Target, a DinB-like domain-containing protein from Bacillales: MGAQQVFLRQLSACHDENHWFACLQQALAGVNEAQANWKERVDLHSIHEIVNHLITYNGRCLDRFQGEPVPPIEERNEDTFVSGTEMDWEVTVATITTIMDDWMQVIQETEEWEWEQQISEYTDETWAMMVANMVIHTGYHIGQIVMLRKQQNVWDVEAEMYE

Starting binder, an 82-residue minibinder: MTYEEFVEEMKKYYKIVTEDPSLTDEELEKIAATTKKMFFDAVEYLKEQGLLTPVTFNTLLLAYFYVKIAVRKRLRNQAAAR

In silico complex, binder last:
Amino acid sequence: MGAQQVFLRQLSACHDENHWFACLQQALAGVNEAQANWKERVDLHSIHEIVNHLITYNGRCLDRFQGEPVPPIEERNEDTFVSGTEMDWEVTVATITTIMDDWMQVIQETEEWEWEQQISEYTDETWAMMVANMVIHTGYHIGQIVMLRKQQNVWDVEAEMYE
Amino acid sequence: MTYEEFVEEMKKYYKIVTEDPSLTDEELEKIAATTKKMFFDAVEYLKEQGLLTPVTFNTLLLAYFYVKIAVRKRLRNQAAAR
Repeated sequence: MGAQQVFLRQLSACHDENHWFACLQQALAGVNEAQANWKERVDLHSIHEIVNHLITYNGRCLDRFQGEPVPPIEERNEDTFVSGTEMDWEVTVATITTIMDDWMQVIQETEEWEWEQQISEYTDETWAMMVANMVIHTGYHIGQIVMLRKQQNVWDVEAEMYE
Repeated sequence: MTYEEFVEEMKKYYKIVTEDPSLTDEELEKIAATTKKMFFDAVEYLKEQGLLTPVTFNTLLLAYFYVKIAVRKRLRNQAAAR
């Protein structure tokens, strides 16, 4: 079993198939704009801000993986949790869904020799390491999204019926 | 172009890409090229003005990504329909 099949399984678990936890599609299912923008405190992140954060990270990773230029930035920080007031919630959901669909396709097209290639000549980090980090980071934030829905009493117990 | 102008332009392009049924592949590729140039120009403008921060950069990037991702999806869908 090669790296492609392992990453496809991990990515599907984060995207559109429940594997031991709710995938992102399930975690966002039925969330309306008020629920998405809800914050218990001003210094915490809403579901919408978490999804914007995922769009930024997973979208940048995808561009980098496909050889597209992304301007460098001096620091990465929590300012990637961009406020949801700029775009409607439906647009945000459609965008992250499309990014995850694109990742599924790109990984299906990636040959085994490519996974061990370094991202650049200046780092020991490989493409496999980047994708592994992207997937686990996505799962981390899915957990936060589910917890935010539970805090609002809007988590569907039937979404926990998976194996 | 200013920060606010860029965000408003990306919203306009998003609406066009998602709502205009007549766009050809060539027109979509032109939108992709135009919005990409606008993004990099906006980043350079903010940098020259001393206004480029992680917050402003990530907001510009997010607005650009909405359009980029919508164009890519539309091109994929039009290819599948042929």

The site combined target helices and loops, met mainly by the binder's third helix. Binder Leu62, Phe65 and Ile69 covered a largely nonpolar surface that included target Ile55, Gly59, Val82 and Ile99. Around it lay acidic target residues such as Asp63, Glu68, Asp79, Glu86 and Asp102. All structures and outcomes described here were computed predictions, and none was measured in an experiment. Mutations always refer to the binder.

## Design 1: Lys68 to Arg

Should Lys68 to Arg be adopted, the model predicted, the target would be held more weakly. Either side chain formed salt bridges from the third helix to target Asp63 and Glu68, although binder Val55 lost its contact with target Asp79. The local contacts did not explain the decline, and the starting binder remained the current lead.

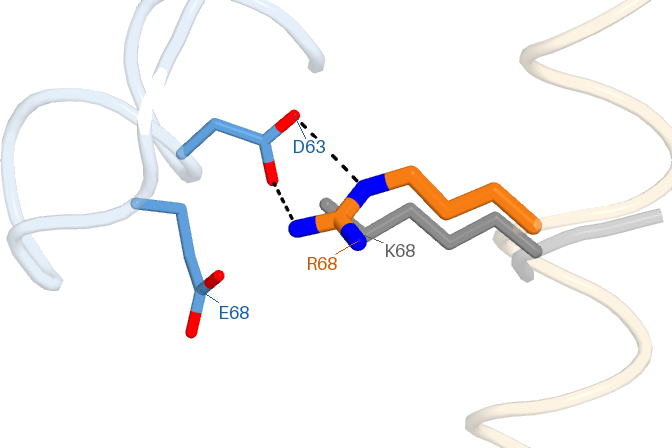
Lys68 to Arg, with the old side chain in gray, the new one in orange, and target Asp63 and Glu68 in blue. Here and below, any dashes link polar atoms that lie close in one sampled model; the text follows the consensus of the predictions, so the two can differ.

## Design 2: Tyr3 to Lys

Given Tyr3 to Lys, the model expected improved binding. The tyrosine, in the first helix, had no steady target contact, whereas lysine formed a salt bridge with Glu86 in a target loop. That charge pair probably outweighed the loss of a hydrogen bond between binder Tyr66 and target Asn52. This design became the current lead.

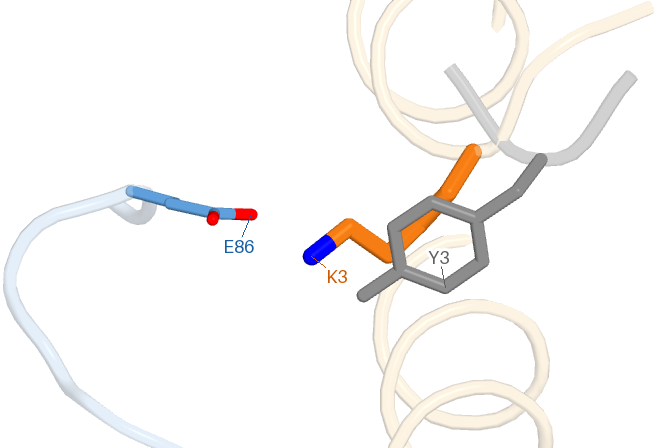
Tyr3 to Lys, with target Glu86.

## Design 3: Tyr66 to Glu

Tyr66 to Glu was predicted to be a roughly neutral change. The third-helix tyrosine had rested against target Met87, Val91, Thr92 and Thr95 and hydrogen-bonded to Thr92. Glutamate kept only the Val91 and Thr95 contacts, suggesting that the ring contributed less than its footprint implied. The mutation was not kept.

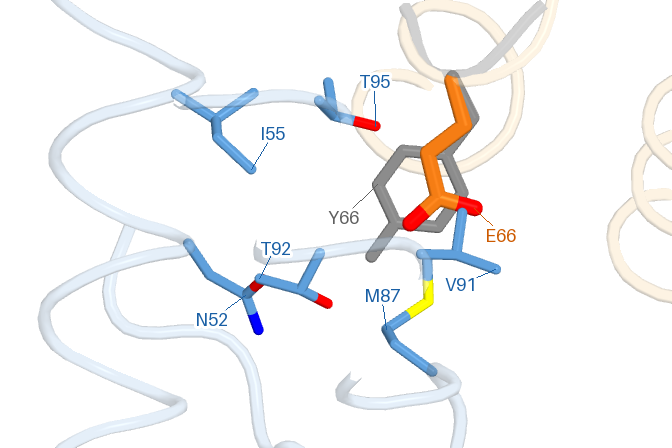
Tyr66 to Glu, with target Met87, Val91, Thr92 and Thr95.

## Design 4: Lys3 to Asn and Pro54 to Arg

Were Lys3 to Asn and Pro54 to Arg adopted, the predicted hold on the target would be far weaker. Asn3 lost the salt bridge to target Glu86. In the third helix, Pro54 had lain against target Glu75 and Asp79, while arginine met Glu74, Arg76 and Asp79, placing its positive charge near that of target Arg76. Binder Asn58 also lost hydrogen bonds to target Arg60 and Glu75. Lost attraction and new repulsion may both have contributed, and neither mutation was kept.

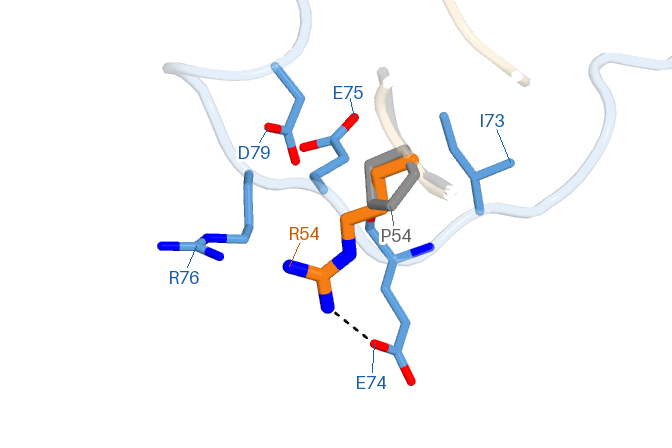
Pro54 to Arg, with target Glu74, Glu75, Arg76 and Asp79.

## Design 5: Thr35 to Ile and Phe65 to Tyr

With Thr35 to Ile and Phe65 to Tyr, the model expected essentially unaltered binding. Position 35, in the second helix, had no steady target contact in either form. Tyr65 kept the phenylalanine's packing against target Ile55 and Gly59 and added hydrogen bonds to Asp63 and the backbone of Gly59 and Arg60. A hydroxyl must shed water to enter an interface, so the new bonds may only have repaid that cost. The current lead was unchanged.

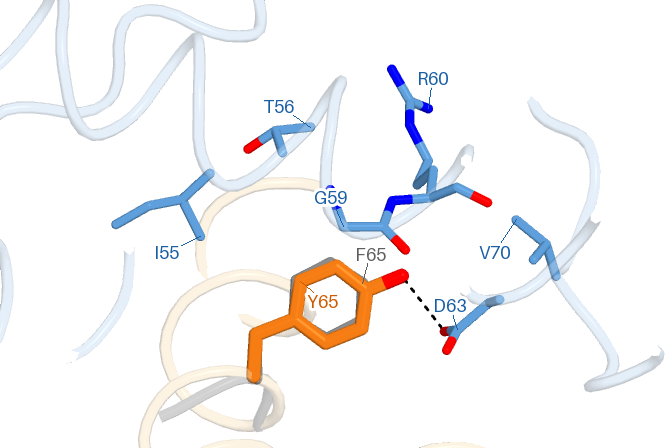
Phe65 to Tyr, with target Ile55, Gly59, Arg60 and Asp63.

## Design 6: Leu62 to His

Leu62 to His gave a far worse predicted binder. Leucine had nestled against target Asn52, Ile55 and Val82. Histidine hydrogen-bonded to target Thr56 and the Asn52 backbone but lost Val82, and binder Asn58 lost its bond to target Arg60. This partly nonpolar patch seemed to suit an aliphatic side chain better than a polar ring, and leucine stayed.

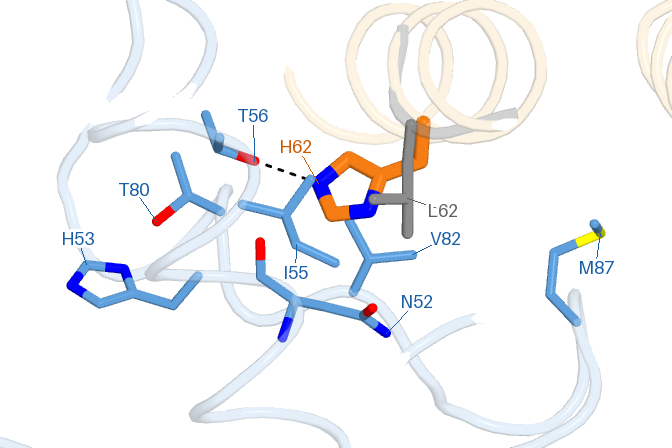
Leu62 to His, with target Asn52, Ile55, Thr56 and Val82.

## Design 7: Val7 to Phe and Lys73 to Thr

Should Val7 to Phe and Lys73 to Thr be adopted, the model indicated, the target would be held far more weakly. In the first helix, Phe7 reached target Glu86 as well as valine's partner Met87, but nearby binder Lys11 lost its hydrogen bond to the Glu86 backbone. In the third, the short Thr73 hardly reached target Thr98, against which lysine had lain. Crowding at one position or lost packing at the other could have been responsible. Both mutations were dropped.

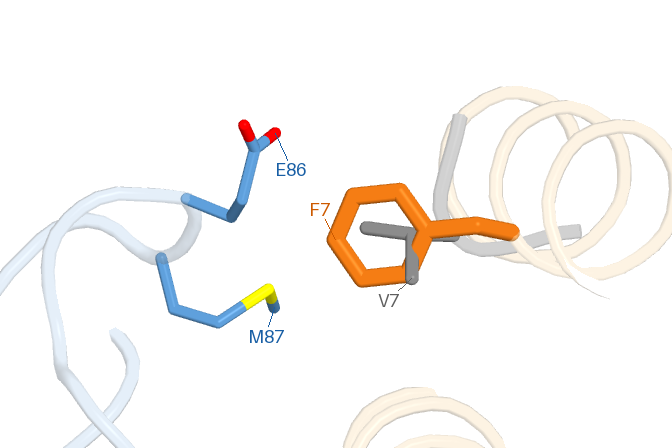
Val7 to Phe, with target Glu86 and Met87.

## Design 8: Lys11 to Ile and Arg72 to Ser

Given Lys11 to Ile and Arg72 to Ser, expected binding was about the same. Ile11 gave up the hydrogen bond to the target's Glu86 backbone and only grazed Asp88. Ser72, in the third helix, lost arginine's salt bridges to target Asp63 and Asp102 and its hydrogen bond to Gln66. The contacts did not explain this tolerance, though polar pairs competing with water often contribute little. The current lead stood.

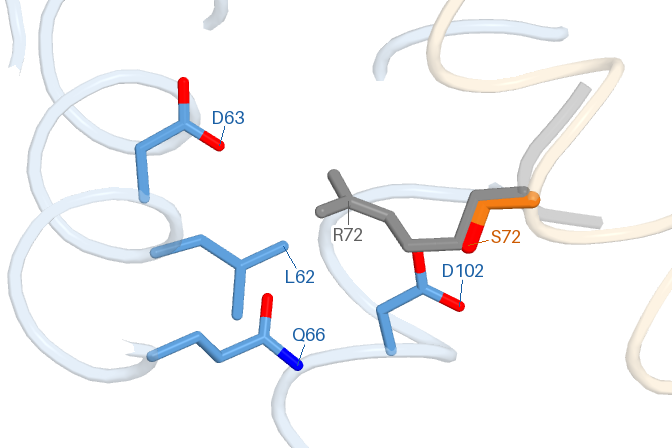
Arg72 to Ser, with target Asp63, Gln66 and Asp102.

## Design 9: Leu61 to Ser

Leu61 to Ser was modelled as a worse binder. Leucine had extended from the third helix to target Arg60 and Val70, whereas serine merely brushed Arg60. The lost nonpolar packing was the likely cost, despite a new contact between binder Phe65 and target Asp63. Leucine was retained.

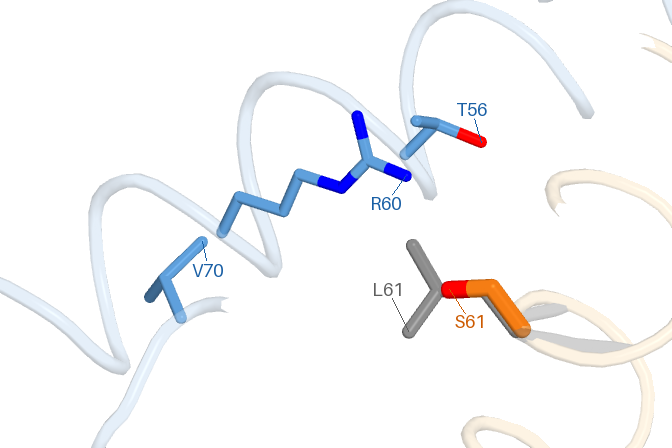
Leu61 to Ser, with target Arg60 and Val70.

## Design 10: Val55 to Arg

Were Val55 to Arg adopted, the target would be held about equally tightly, according to the prediction. Valine, early in the third helix, had touched target Asp79. Arginine kept that contact, reached target Val82 and hydrogen-bonded to the backbone of Glu78 and Asp79. Ordering a long, flexible side chain may have offset those gains, and the mutation was not carried forward.

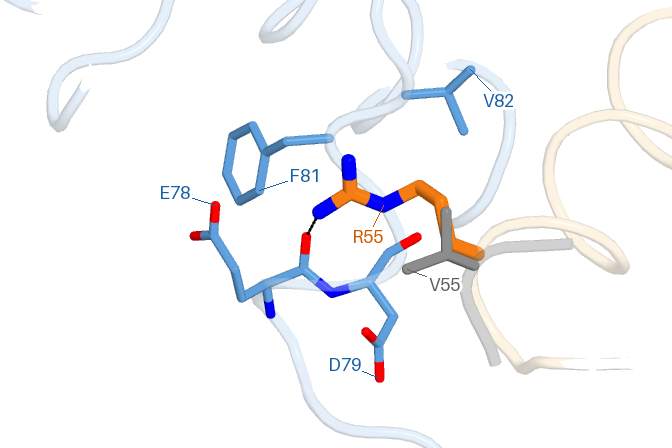
Val55 to Arg, with target Glu78, Asp79 and Val82.

## Design 11: Phe39 to Val and Phe57 to Met

With Phe39 to Val and Phe57 to Met, the model expected diminished binding. Phe39, in the second helix, had only skimmed target Val70, and valine made no steady contact. Met57 lay against target Ile73, as phenylalanine had. Binder Asn58, however, lost its hydrogen bonds to target Arg60 and Glu75, so one or both rings may have helped position the third helix. Both were retained.

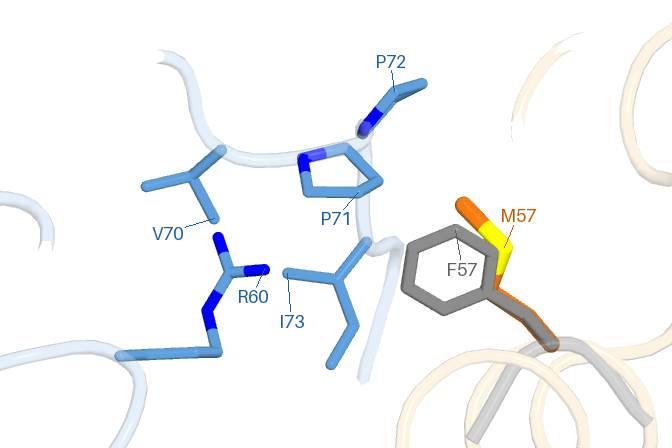
Phe57 to Met, with target Val70, Pro71 and Ile73.

## Design 12: Arg72 to Glu

Arg72 to Glu was predicted to make a worse binder. The salt bridges to target Asp63 and Asp102 and the bond to Gln66 vanished, and a negative charge now sat near target Glu68 and Asp102. Because serine had been tolerated here, albeit alongside another mutation, repulsion was a likelier cause than the missing bridges alone. The current lead kept arginine.

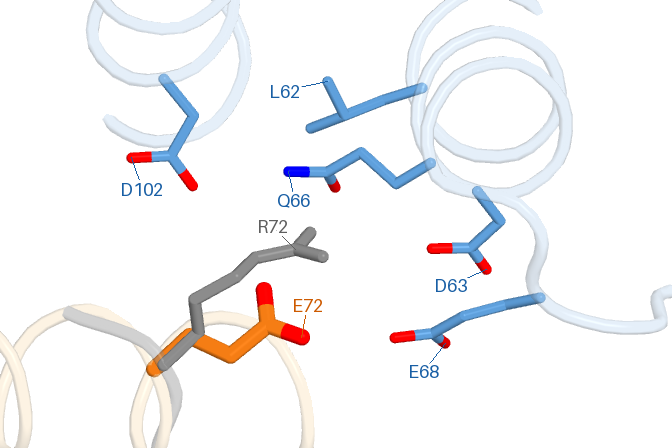
Arg72 to Glu, with target Asp63, Gln66, Glu68 and Asp102.

## Design 13: Leu61 to Phe

Should Leu61 to Phe be adopted, the computed grip on the target would weaken. The ring still met target Arg60 but traded Val70 for Pro71, and binder Asn58 lost its hydrogen bond to that arginine. With both serine and phenylalanine disfavored, the position appeared to need leucine's size and shape as well as its nonpolar character. The mutation was set aside.

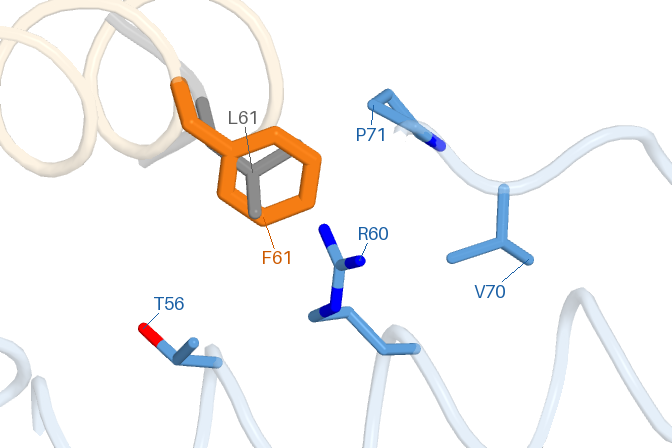
Leu61 to Phe, with target Arg60, Val70 and Pro71.

## Design 14: Ala63 to Pro

Given Ala63 to Pro, the model expected weaker binding. Alanine had made only glancing contact with target Met87, and proline did likewise with Glu86. Proline lacks the backbone hydrogen that a mid-helix residue donates, so it may have distorted the third helix, consistent with binder Asn58 losing its bonds to target Arg60 and Glu75. Alanine stayed.

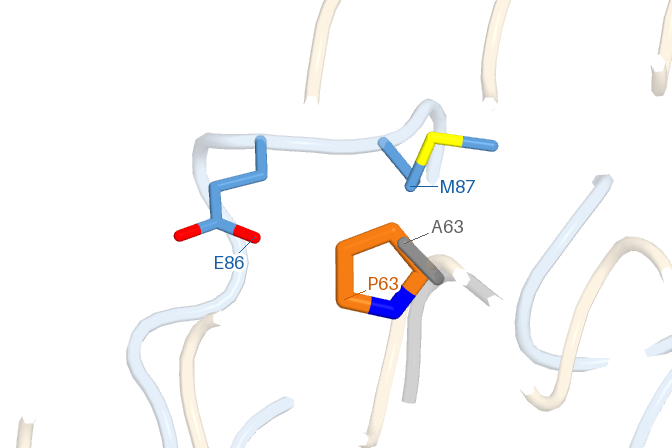
Ala63 to Pro, with target Glu86 and Met87.

## Design 15: Pro54 to Gly and Tyr66 to Ala

Pro54 to Gly with Tyr66 to Ala gave a better predicted binder. Gly54 kept little contact with target Glu75 and Asp79, while Ala66 lost target Thr92 and scarcely reached Met87, Val91 and Thr95. Elsewhere, binder Phe39 and Phe57 settled against target Pro71 and binder Thr59 against target Glu86, although binder Ile69 left target Thr95. The smaller residues may have let the binder seat differently, but neither mutation could be credited alone. This design became the current lead.

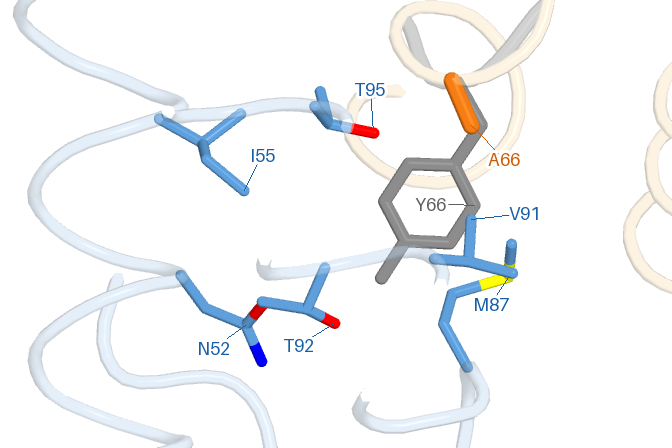
Tyr66 to Ala, with target Met87, Val91, Thr92 and Thr95.

## The resulting binder

The best design carried Tyr3 to Lys, Pro54 to Gly and Tyr66 to Ala, and was predicted to bind far better than the start, with a confidently modelled interface.

Its sequence: MTKEEFVEEMKKYYKIVTEDPSLTDEELEKIAATTKKMFFDAVEYLKEQGLLTGVTFNTLLLAYFAVKIAVRKRLRNQAAAR

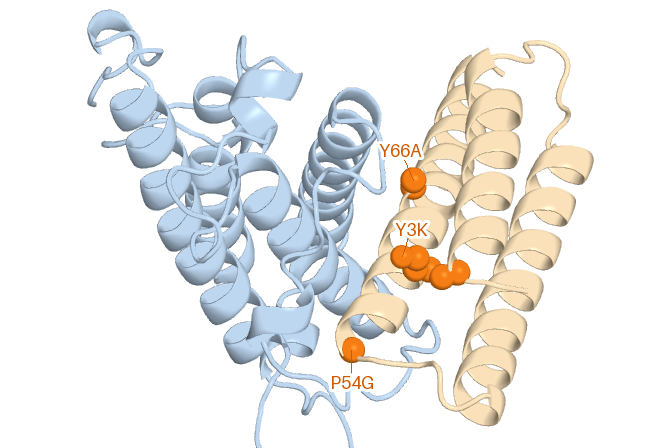
The whole final complex, with the target in pale blue, the binder in pale orange and the side chains that differ from the start as orange spheres.

The predictions favored a nonpolar face on the binder's third helix, with Leu61 against target Arg60, Leu62 against target Ile55 and Val82, an aromatic residue at 65 over target Gly59, and the untested Ile69 against target Thr98 and Ile99. Binder Phe39, Phe40 and Phe57 gathered around target Pro71. Positive side chains suited the acidic rim, notably binder Lys3 opposite target Glu86, and lysine was preferred to arginine at binder position 68, opposite target Asp63. Small residues at binder positions 54 and 66 were favored as a pair.

In the binder, the predictions argued against serine or phenylalanine at 61, histidine at 62, proline at 63, a negative charge at 72 and possibly a positive one at 54, near target Arg76. Extra hydrogen bonds alone did not reliably improve predicted binding.